# Swaps in an antibody Fv directed at CutA

The target was the archaeal periplasmic divalent cation tolerance protein CutA.

Target sequence: MSSDGWDRANDQIMGNKGNQDKTLGNGHRVVLCTASPDNGEMIAKSLIKEHLAACVNISSVNSCYLWEGKLNLDREALLIIKTEQTRIKEMISRIRELHSYELPEIIVLPIIDGYQPYLDWISQSVDGSS

Starting antibody Fv, numbered sequentially along each chain: VH: QVQLVQSGAEVKKPGASVKVSCKASGYSKPPRLTEWVRQAPRQGLEWMGEIVLTTGITRLNQKFKDRVTMTRDTSTSTVYMELSSLRSEDTAVYYCARESIDDYLDYWGQGTLVTVSS VL: DIVMTQTPLSLSVTPGQPASISCRSSQSLVNSNGINYLYWYLHKPGQPPQLLIYEGSKRFSGVPDRFSGSGSGTDFTLKISRVEAEDVGVYYCMQGRQQPRTFGGGTKVEIK

Computed backbone of the complex, before any changes:
């Protein structure tokens, strides 16, 4: 996010420099994904065990949409995935491999603020070092 | 069906390193985790750690963290375990195993005997 | 680390007789959904360990029905209703509740 003001270096206030030093929300992300109930559980377990996500909430939802001109109402699992930006590319690739749909719903949202110890826990959970 | 084939037996002197390979075949989907377990003569089984094939992320038993390195080669579906600063107590059969989604080790390699003797 | 304690250390069994092996964990292995992260393996000489029982009581595919697992939480039992010659080896319980995975000390089963 670039500032257009006259003091550009200091007007990068929100997300100053984007360094992942000590700014809140150092690239923490929520990813939303829907799947069939059984497929959703398998995807969630895989993401956790492979350290691509810190936590996955699994909720039951009814999805309403048009497909081939017809209105559908399907019961699905909604995965609410907590992770870091550094894992997103790998996570999307992995979800596509595991997902039964050819066009799965995978939407990435930024976490702009939060309870810092929880955010730190997300980072630790997906950290590549052991 | 998944098959894990390990590299052959090794004889090493104290202080050396050993690198054991574990190649997976028969996978219809990318592998999840490969884990390493060893057994010294007349002793029980000991978990050494795990590695995710696709990302290289590892989790290691704290007992070994300073001496064990796990790596992988995604193009050949092969993982490696390297144990350094070998001691006579490291004489063991080293197994790789695949973890199922239900947390059990369902496919094991044939084992690699590493003998550390002076 | 979760300490896994197996008893007995060895069994000498007359062919066709039952055998029973106990495994206790220093911490509970059951989750809030009632799933026990307890597994039984048989390690025969010259072979890798083979899975017998998962989740405390479920028989792995291809395992004869003379093998059964029971227990929950911290106390688990593997039973062999009629021991056969091919059942000789060292039996291990393993927990998968937390890392590092830990194994019991093993129970050697021999035929008299």
């Amino acid at each position: 996010m670039s500032s257009d003001g006259w003091d550009r270096a200091n007007d990068q206030i929100m997300g100053n420099k984007g360094n992942q030093d000590k700014t809140l929300g150092n690239g923490h992300r929520v990813v939303l994904c829907t799947a069939s109930p059984d497929n959703g559980e398998m995807i969630a377990k895989s993401l956790i065990k492979e350290h691509l996500a810190a936590c996955v909430n699994i909720s039951s939802v009814n999805s309403c949409y048009l497909w081939e001109g017809k209105l559908n109402l399907d019961r699905e699992a909604l995965l609410i995935i907590k992770t870091e930006q550094t894992r997103i590319k790998e996570m999307i690739s992995r979800i596509r491999e595991l997902h039964s749909y050819e066009l799965p719903e995978i939407i990435v949202l930024p976490i702009i603020d939060g309870y810092q110890p929880y955010l730190d826990w997300i980072s630790q959970s997906v950290d590549g070092s052991s | 069906q998944v098959q894990l084939v390990q590299s052959g037996a090794e004889v090493k002197k104290p202080g050396a390193s050993v690198k054991v390979s574990c190649k997976a075949s028969g996978y219809s989907k990318p592998p999840r985790l490969t884990e390493w377990v060893r057994q010294a003569p007349r002793q029980g089984l000991e978990w050494m750690g795990e590695i995710v094939l696709t990302t290289g992320i590892t989790r290691l038993n704290q007992k070994f963290k300073d001496r064990v390195t796990m790596t992988r080669d995604t193009s050949t579906s092969t993982v490696y375990m390297e144990l350094s600063s070998l001691r006579s107590e490291d004489t063991a059969v080293y197994y790789c195993a695949r973890e199922s989604i239900d947390d059990y080790l369902d496919y094991w390699g044939q084992g690699t005997l590493v003998t550390v003797s002076s | 680390d979760i300490v896994m304690t197996q008893t007995p250390l060895s069994l000498s069994v007359t062919p066709g007789q039952p055998a029973s092996i106990s495994c206790r964990s220093s911490q509970s292995l059951v989750n809030s959904n009632g799933i026990n992260y307890l597994y039984w393996y048989l390690h025969k000489p010259g072979q890798p360990p083979q899975l017998l029982i998962y989740e405390g009581s479920k028989r792995f595919s291809g395992v004869p029905d003379r093998f059964s697992g029971s227990g929950s939480g911290t106390d688990f039992t593997l039973k062999i209703s009629r021991v056969e010659a091919e059942d000789v080896g060292v039996y291990y319980c393993m927990q998968g509740r937390q890392q590092p995975r830990t194994f019991g000390g093993g129970t050697k089963v021999e035929i008299k």

All structures and binding outcomes described here were computed rather than measured.

Round 1. Swapping I to V at heavy-chain position 101, in CDR-H3, was predicted to destabilize the complex. Isoleucine had rested against target K45, whereas the valine variant could not be placed reliably on the target. The shorter side chain may have offered too little contact in this version of the interface. The starting sequence remained the working design.

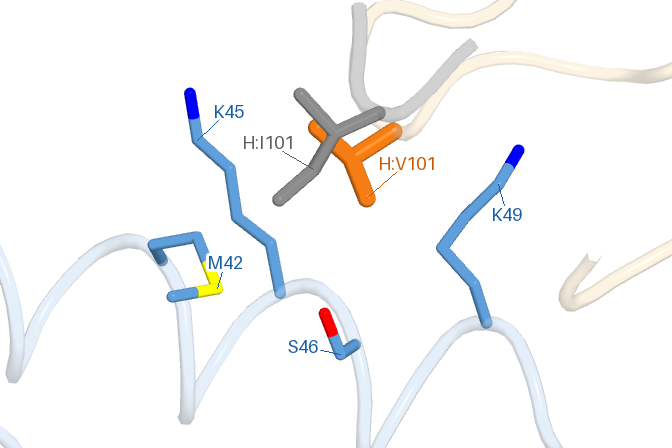
Heavy-chain I (gray) to V (orange) at position 101, with target M42, K45, S46 and K49 in blue. Here and below, any dashes link polar atoms that lie close in one sampled model; the discussion ignores those that don't recur across predictions.

Round 2. P to L at heavy-chain position 30, in CDR-H1, left predicted stability about the same. Proline had only grazed target R94. With leucine, heavy-chain positions 29 and 30 formed backbone hydrogen bonds to R94, and heavy-chain P31 met target S46. These additions brought no evident benefit, and proline was kept.

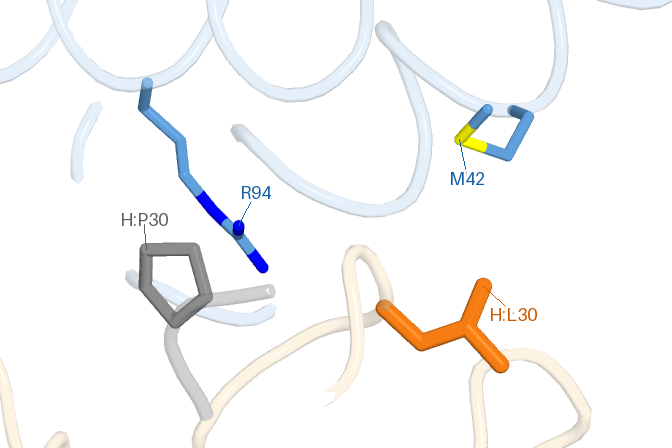
Heavy-chain P to L at position 30, the old binder overlaid on the new pose, with target M42 and R94.

Round 3. A swap of D to N at heavy-chain position 103, in CDR-H3, was predicted neither to stabilize nor to destabilize the complex. A salt bridge with target K49 became a hydrogen bond, suggesting that a neutral group of similar size could also satisfy the lysine. Aspartate stayed.

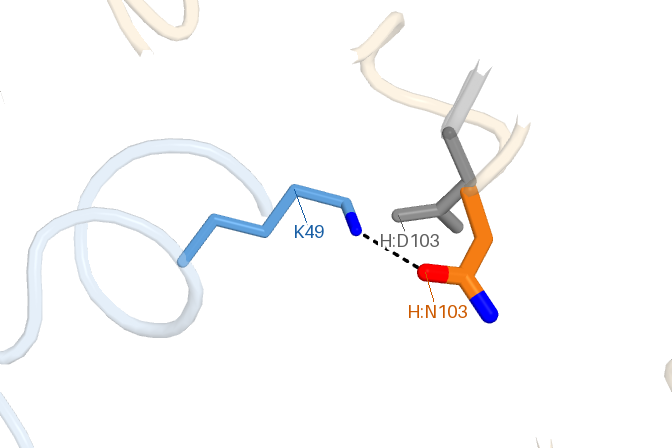
Heavy-chain D to N at position 103, with target K49.

Round 4. I to L at heavy-chain position 57, in CDR-H2, was predicted to destabilize the complex severely. Isoleucine had nestled against target H51, R87 and G128, but no dependable binding mode emerged with leucine. Because the two are hydrophobic isomers, the position of the branch probably mattered. The swap was discarded.

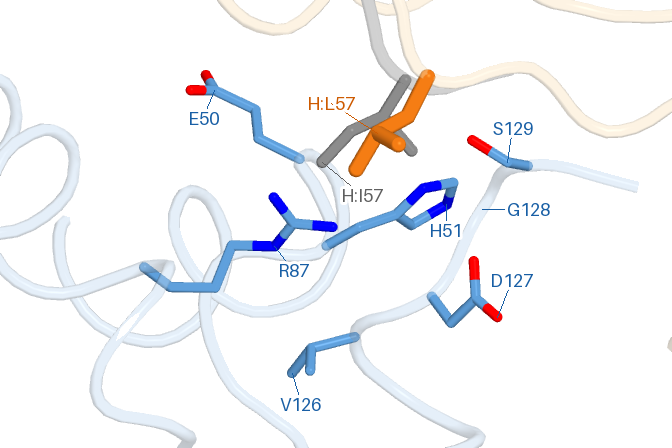
Heavy-chain I to L at position 57, with target residues including H51, R87 and G128.

Round 5. With D to Q at heavy-chain position 103, the prediction was a large destabilization. Aspartate had paired with target K49, while the glutamine variant's placement was uncertain. Since neutral asparagine had been tolerated, the extra length was a likelier cause than the lost charge. The working design was unchanged.

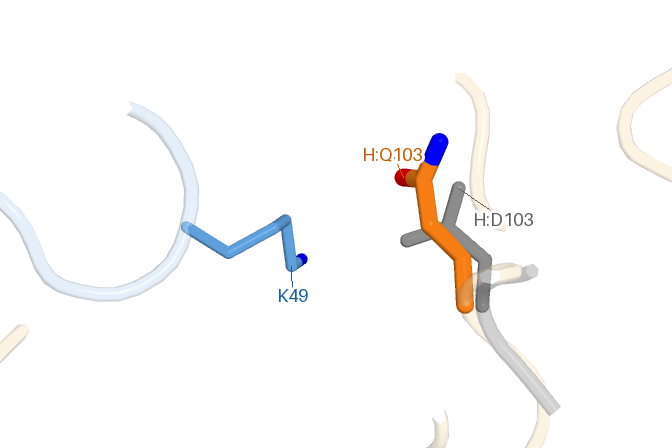
Heavy-chain D to Q at position 103, with target K49.

Round 6. Swapping L to Y at heavy-chain position 33, in CDR-H1, was predicted to destabilize the complex strongly. Leucine had lain against target K49, whose hydrocarbon stem suits an aliphatic partner. Tyrosine gave no convincing bound arrangement, perhaps because its ring was too bulky, and leucine was retained.

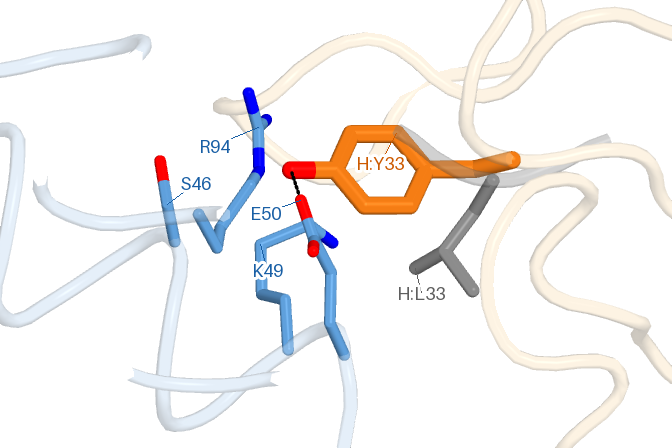
Heavy-chain L to Y at position 33, with target S46, K49, E50 and R94.

Round 7. V to S at heavy-chain position 52, in CDR-H2, was predicted to stabilize the complex greatly. Valine had simply leaned on target E50; serine kept that contact and added a hydrogen bond to its backbone. Heavy-chain T54 also came to touch and hydrogen-bond with target E50, and heavy-chain P30 reached target M42. Meanwhile, heavy-chain I57 lost contact with target R87, and heavy-chain R59 lost its hydrogen bond to the target D127 backbone. A small hydroxyl side chain plausibly let the loop settle around this polar site, outweighing the losses. This variant became the working design.

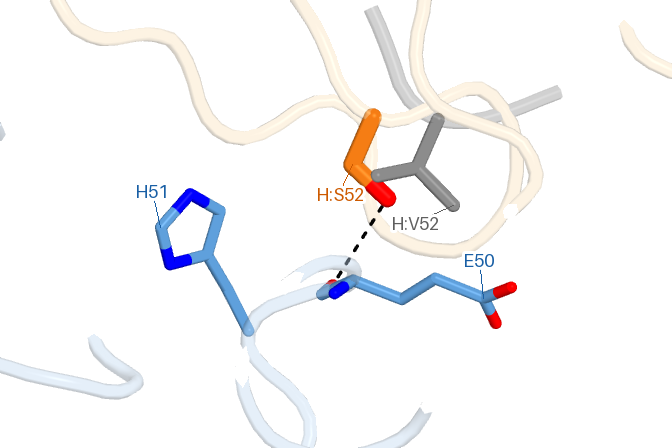
Heavy-chain V to S at position 52, with target E50 and H51.

Round 8. S to T at heavy-chain position 28, in CDR-H1, made no appreciable difference to predicted stability. Neither residue engaged the target consistently, so the added methyl group presumably had nothing to act on. Serine remained.

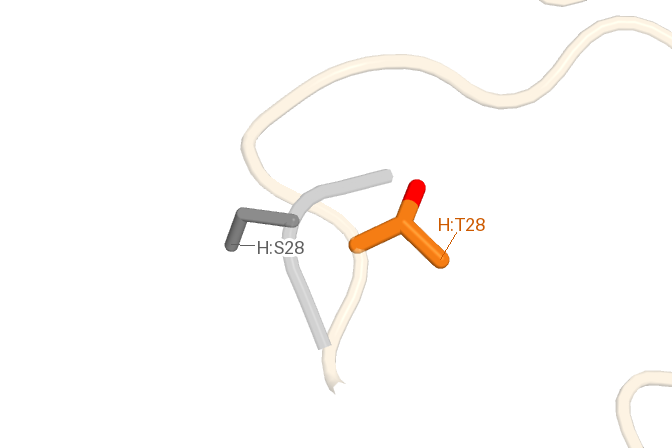
Heavy-chain S to T at position 28, with no target residue near enough to draw.

Round 9. After a swap of R to K at heavy-chain position 32, in CDR-H1, the complex was predicted to be about as stable as before. Both residues made a backbone hydrogen bond to target E50 and lay against target R94 despite sharing its positive charge. Only arginine formed a salt bridge with target E97, which therefore appeared dispensable. The swap was not adopted.

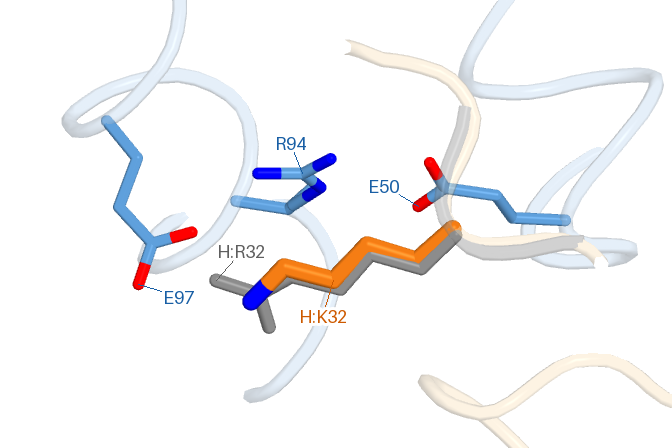
Heavy-chain R to K at position 32, with target E50, R94 and E97.

Round 10. I to V at heavy-chain position 101, now alongside heavy-chain S52, left predicted stability essentially unchanged. Isoleucine had touched target K45 and S46, and valine held on to K45 alone. The contrast with round 1 suggested that better anchoring through CDR-H2 made the shorter side chain tolerable. Isoleucine was kept.

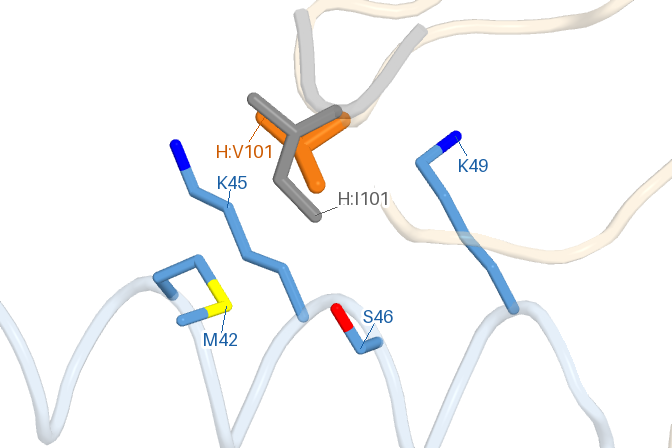
Heavy-chain I to V at position 101, with target M42, K45, S46 and K49.

Round 11. Swapping I to E at heavy-chain position 57 was predicted to destabilize the complex sharply. Isoleucine had fitted against target H51, V126, D127 and G128. Glutamate gained a salt bridge with target R87 and a hydrogen bond to the G128 backbone, while heavy-chain R59 gained one to target H51. However, glutamate lost the V126 contact and brought a negative charge near target D127. Repulsion and the cost of stripping water from a carboxylate may have outweighed the new bonds. The swap was dropped.

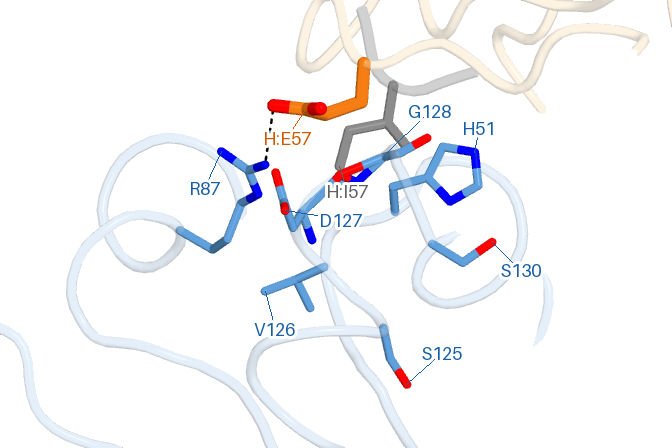
Heavy-chain I to E at position 57, with target residues including H51, R87, V126, D127 and G128.

Round 12. For S to Y at heavy-chain position 52, a large destabilization was predicted. Serine had touched target E50 and hydrogen-bonded to its backbone, whereas the tyrosine variant had no well-defined placement. A hydroxyl on a large ring apparently could not substitute in this confined space, and serine stayed.

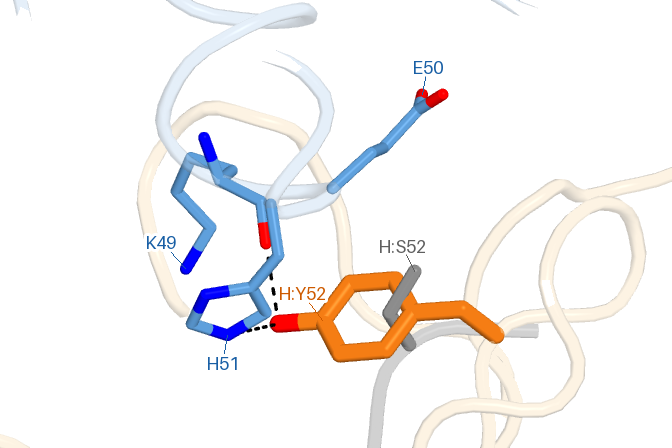
Heavy-chain S to Y at position 52, with target K49, E50 and H51.

Round 13. T to S at heavy-chain position 58, in CDR-H2, was neutral for predicted stability. Threonine's hydrogen bond to target S130 disappeared, leaving serine without a lasting partner. Heavy-chain I57 regained target R87, however, and heavy-chain R59 hydrogen-bonded to the target Q124 backbone, possibly compensating. Threonine was retained.

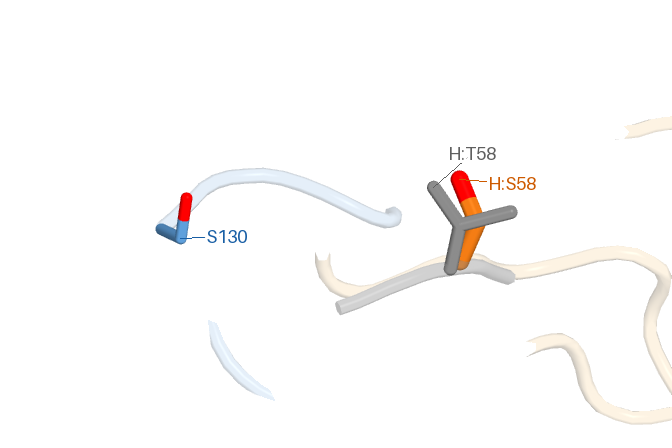
Heavy-chain T to S at position 58, with target S130.

Round 14. A swap of R to F at heavy-chain position 59, in CDR-H2, was predicted to destabilize the complex. Arginine had lain against target H51, but phenylalanine found no persistent contact, and heavy-chain E50 also lost its hydrogen bond to that histidine. The long, charged arginine may have helped organize this cluster in a way a rigid, nonpolar ring could not. The swap was set aside.

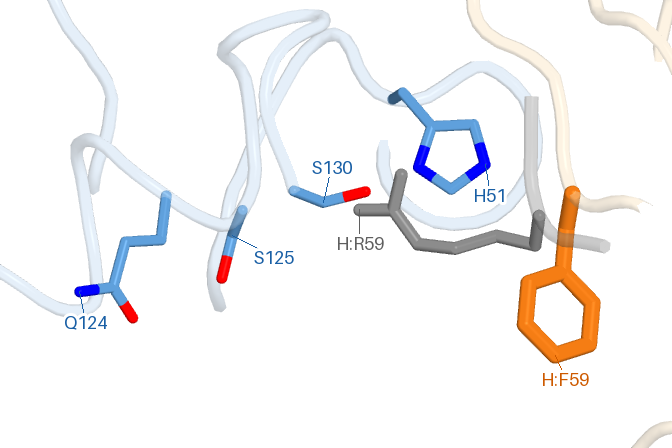
Heavy-chain R to F at position 59, with target H51, Q124, S125 and S130.

Round 15. Swapping E to D at heavy-chain position 99, in CDR-H3, was predicted to stabilize the complex. Aspartate preserved glutamate's salt bridge with target K49 and also sat snugly against the lysine. The shorter, less flexible acid may have held the charge pair in a better geometry. The swap joined the working design.

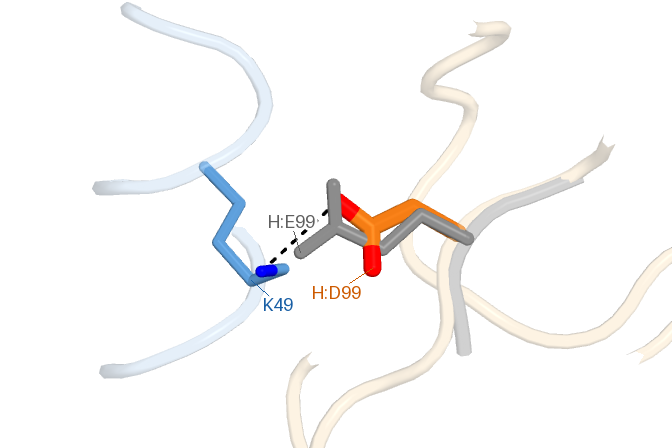
Heavy-chain E to D at position 99, with target K49.

Round 16. E to D at heavy-chain position 50, in CDR-H2, had little effect on predicted stability. Glutamate had hydrogen-bonded to target H51, which the shorter aspartate only brushed. That bond thus seemed to contribute little by itself. Glutamate was kept.

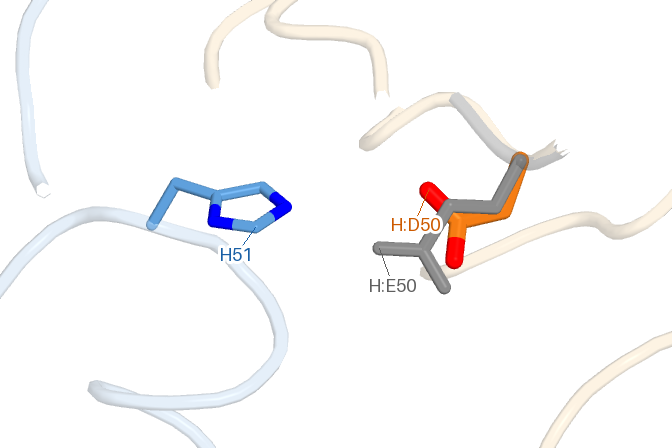
Heavy-chain E to D at position 50, with target H51.

The best design overall carried two heavy-chain swaps, V to S at position 52 and E to D at position 99, with the light-chain sequence unchanged. It was predicted to form a far more stable complex than the starting design, and its interface was modelled with moderate confidence.

Final design: VH: QVQLVQSGAEVKKPGASVKVSCKASGYSKPPRLTEWVRQAPRQGLEWMGEISLTTGITRLNQKFKDRVTMTRDTSTSTVYMELSSLRSEDTAVYYCARDSIDDYLDYWGQGTLVTVSS VL: DIVMTQTPLSLSVTPGQPASISCRSSQSLVNSNGINYLYWYLHKPGQPPQLLIYEGSKRFSGVPDRFSGSGSGTDFTLKISRVEAEDVGVYYCMQGRQQPRTFGGGTKVEIK

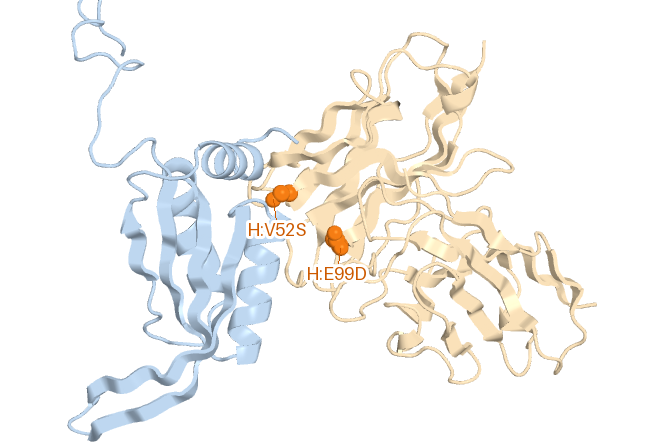
The whole final complex, with the target in pale blue, the binder in pale orange and the side chains that differ from the start as orange spheres.

Overall, the predictions favored a binder whose heavy-chain loops surrounded target K49, E50 and H51. Around target K49, they favored a short acid at heavy-chain position 99, aspartate or asparagine at 103, and leucine at 33. Beside target K45, isoleucine at heavy-chain position 101 was the safer choice, since valine was tolerated only with heavy-chain S52 present. At target E50, the preference was for a small hydrogen-bonding side chain at heavy-chain position 52, supported in the final model by heavy-chain R32, T54 and T55. Target H51 and the target's C-terminal tail were best matched by heavy-chain I57, hydrophobic and branched near the backbone, together with heavy-chain R59.

The swaps tried at heavy-chain positions 28, 30, 32, 50 and 58 made little predicted difference. The predictions disfavored the aromatic rings tried at heavy-chain positions 33, 52 and 59, the longer amide at 103, and either leucine or an acid at 57. Side-chain size and shape appeared to be better guides than added hydrogen bonds or salt bridges alone.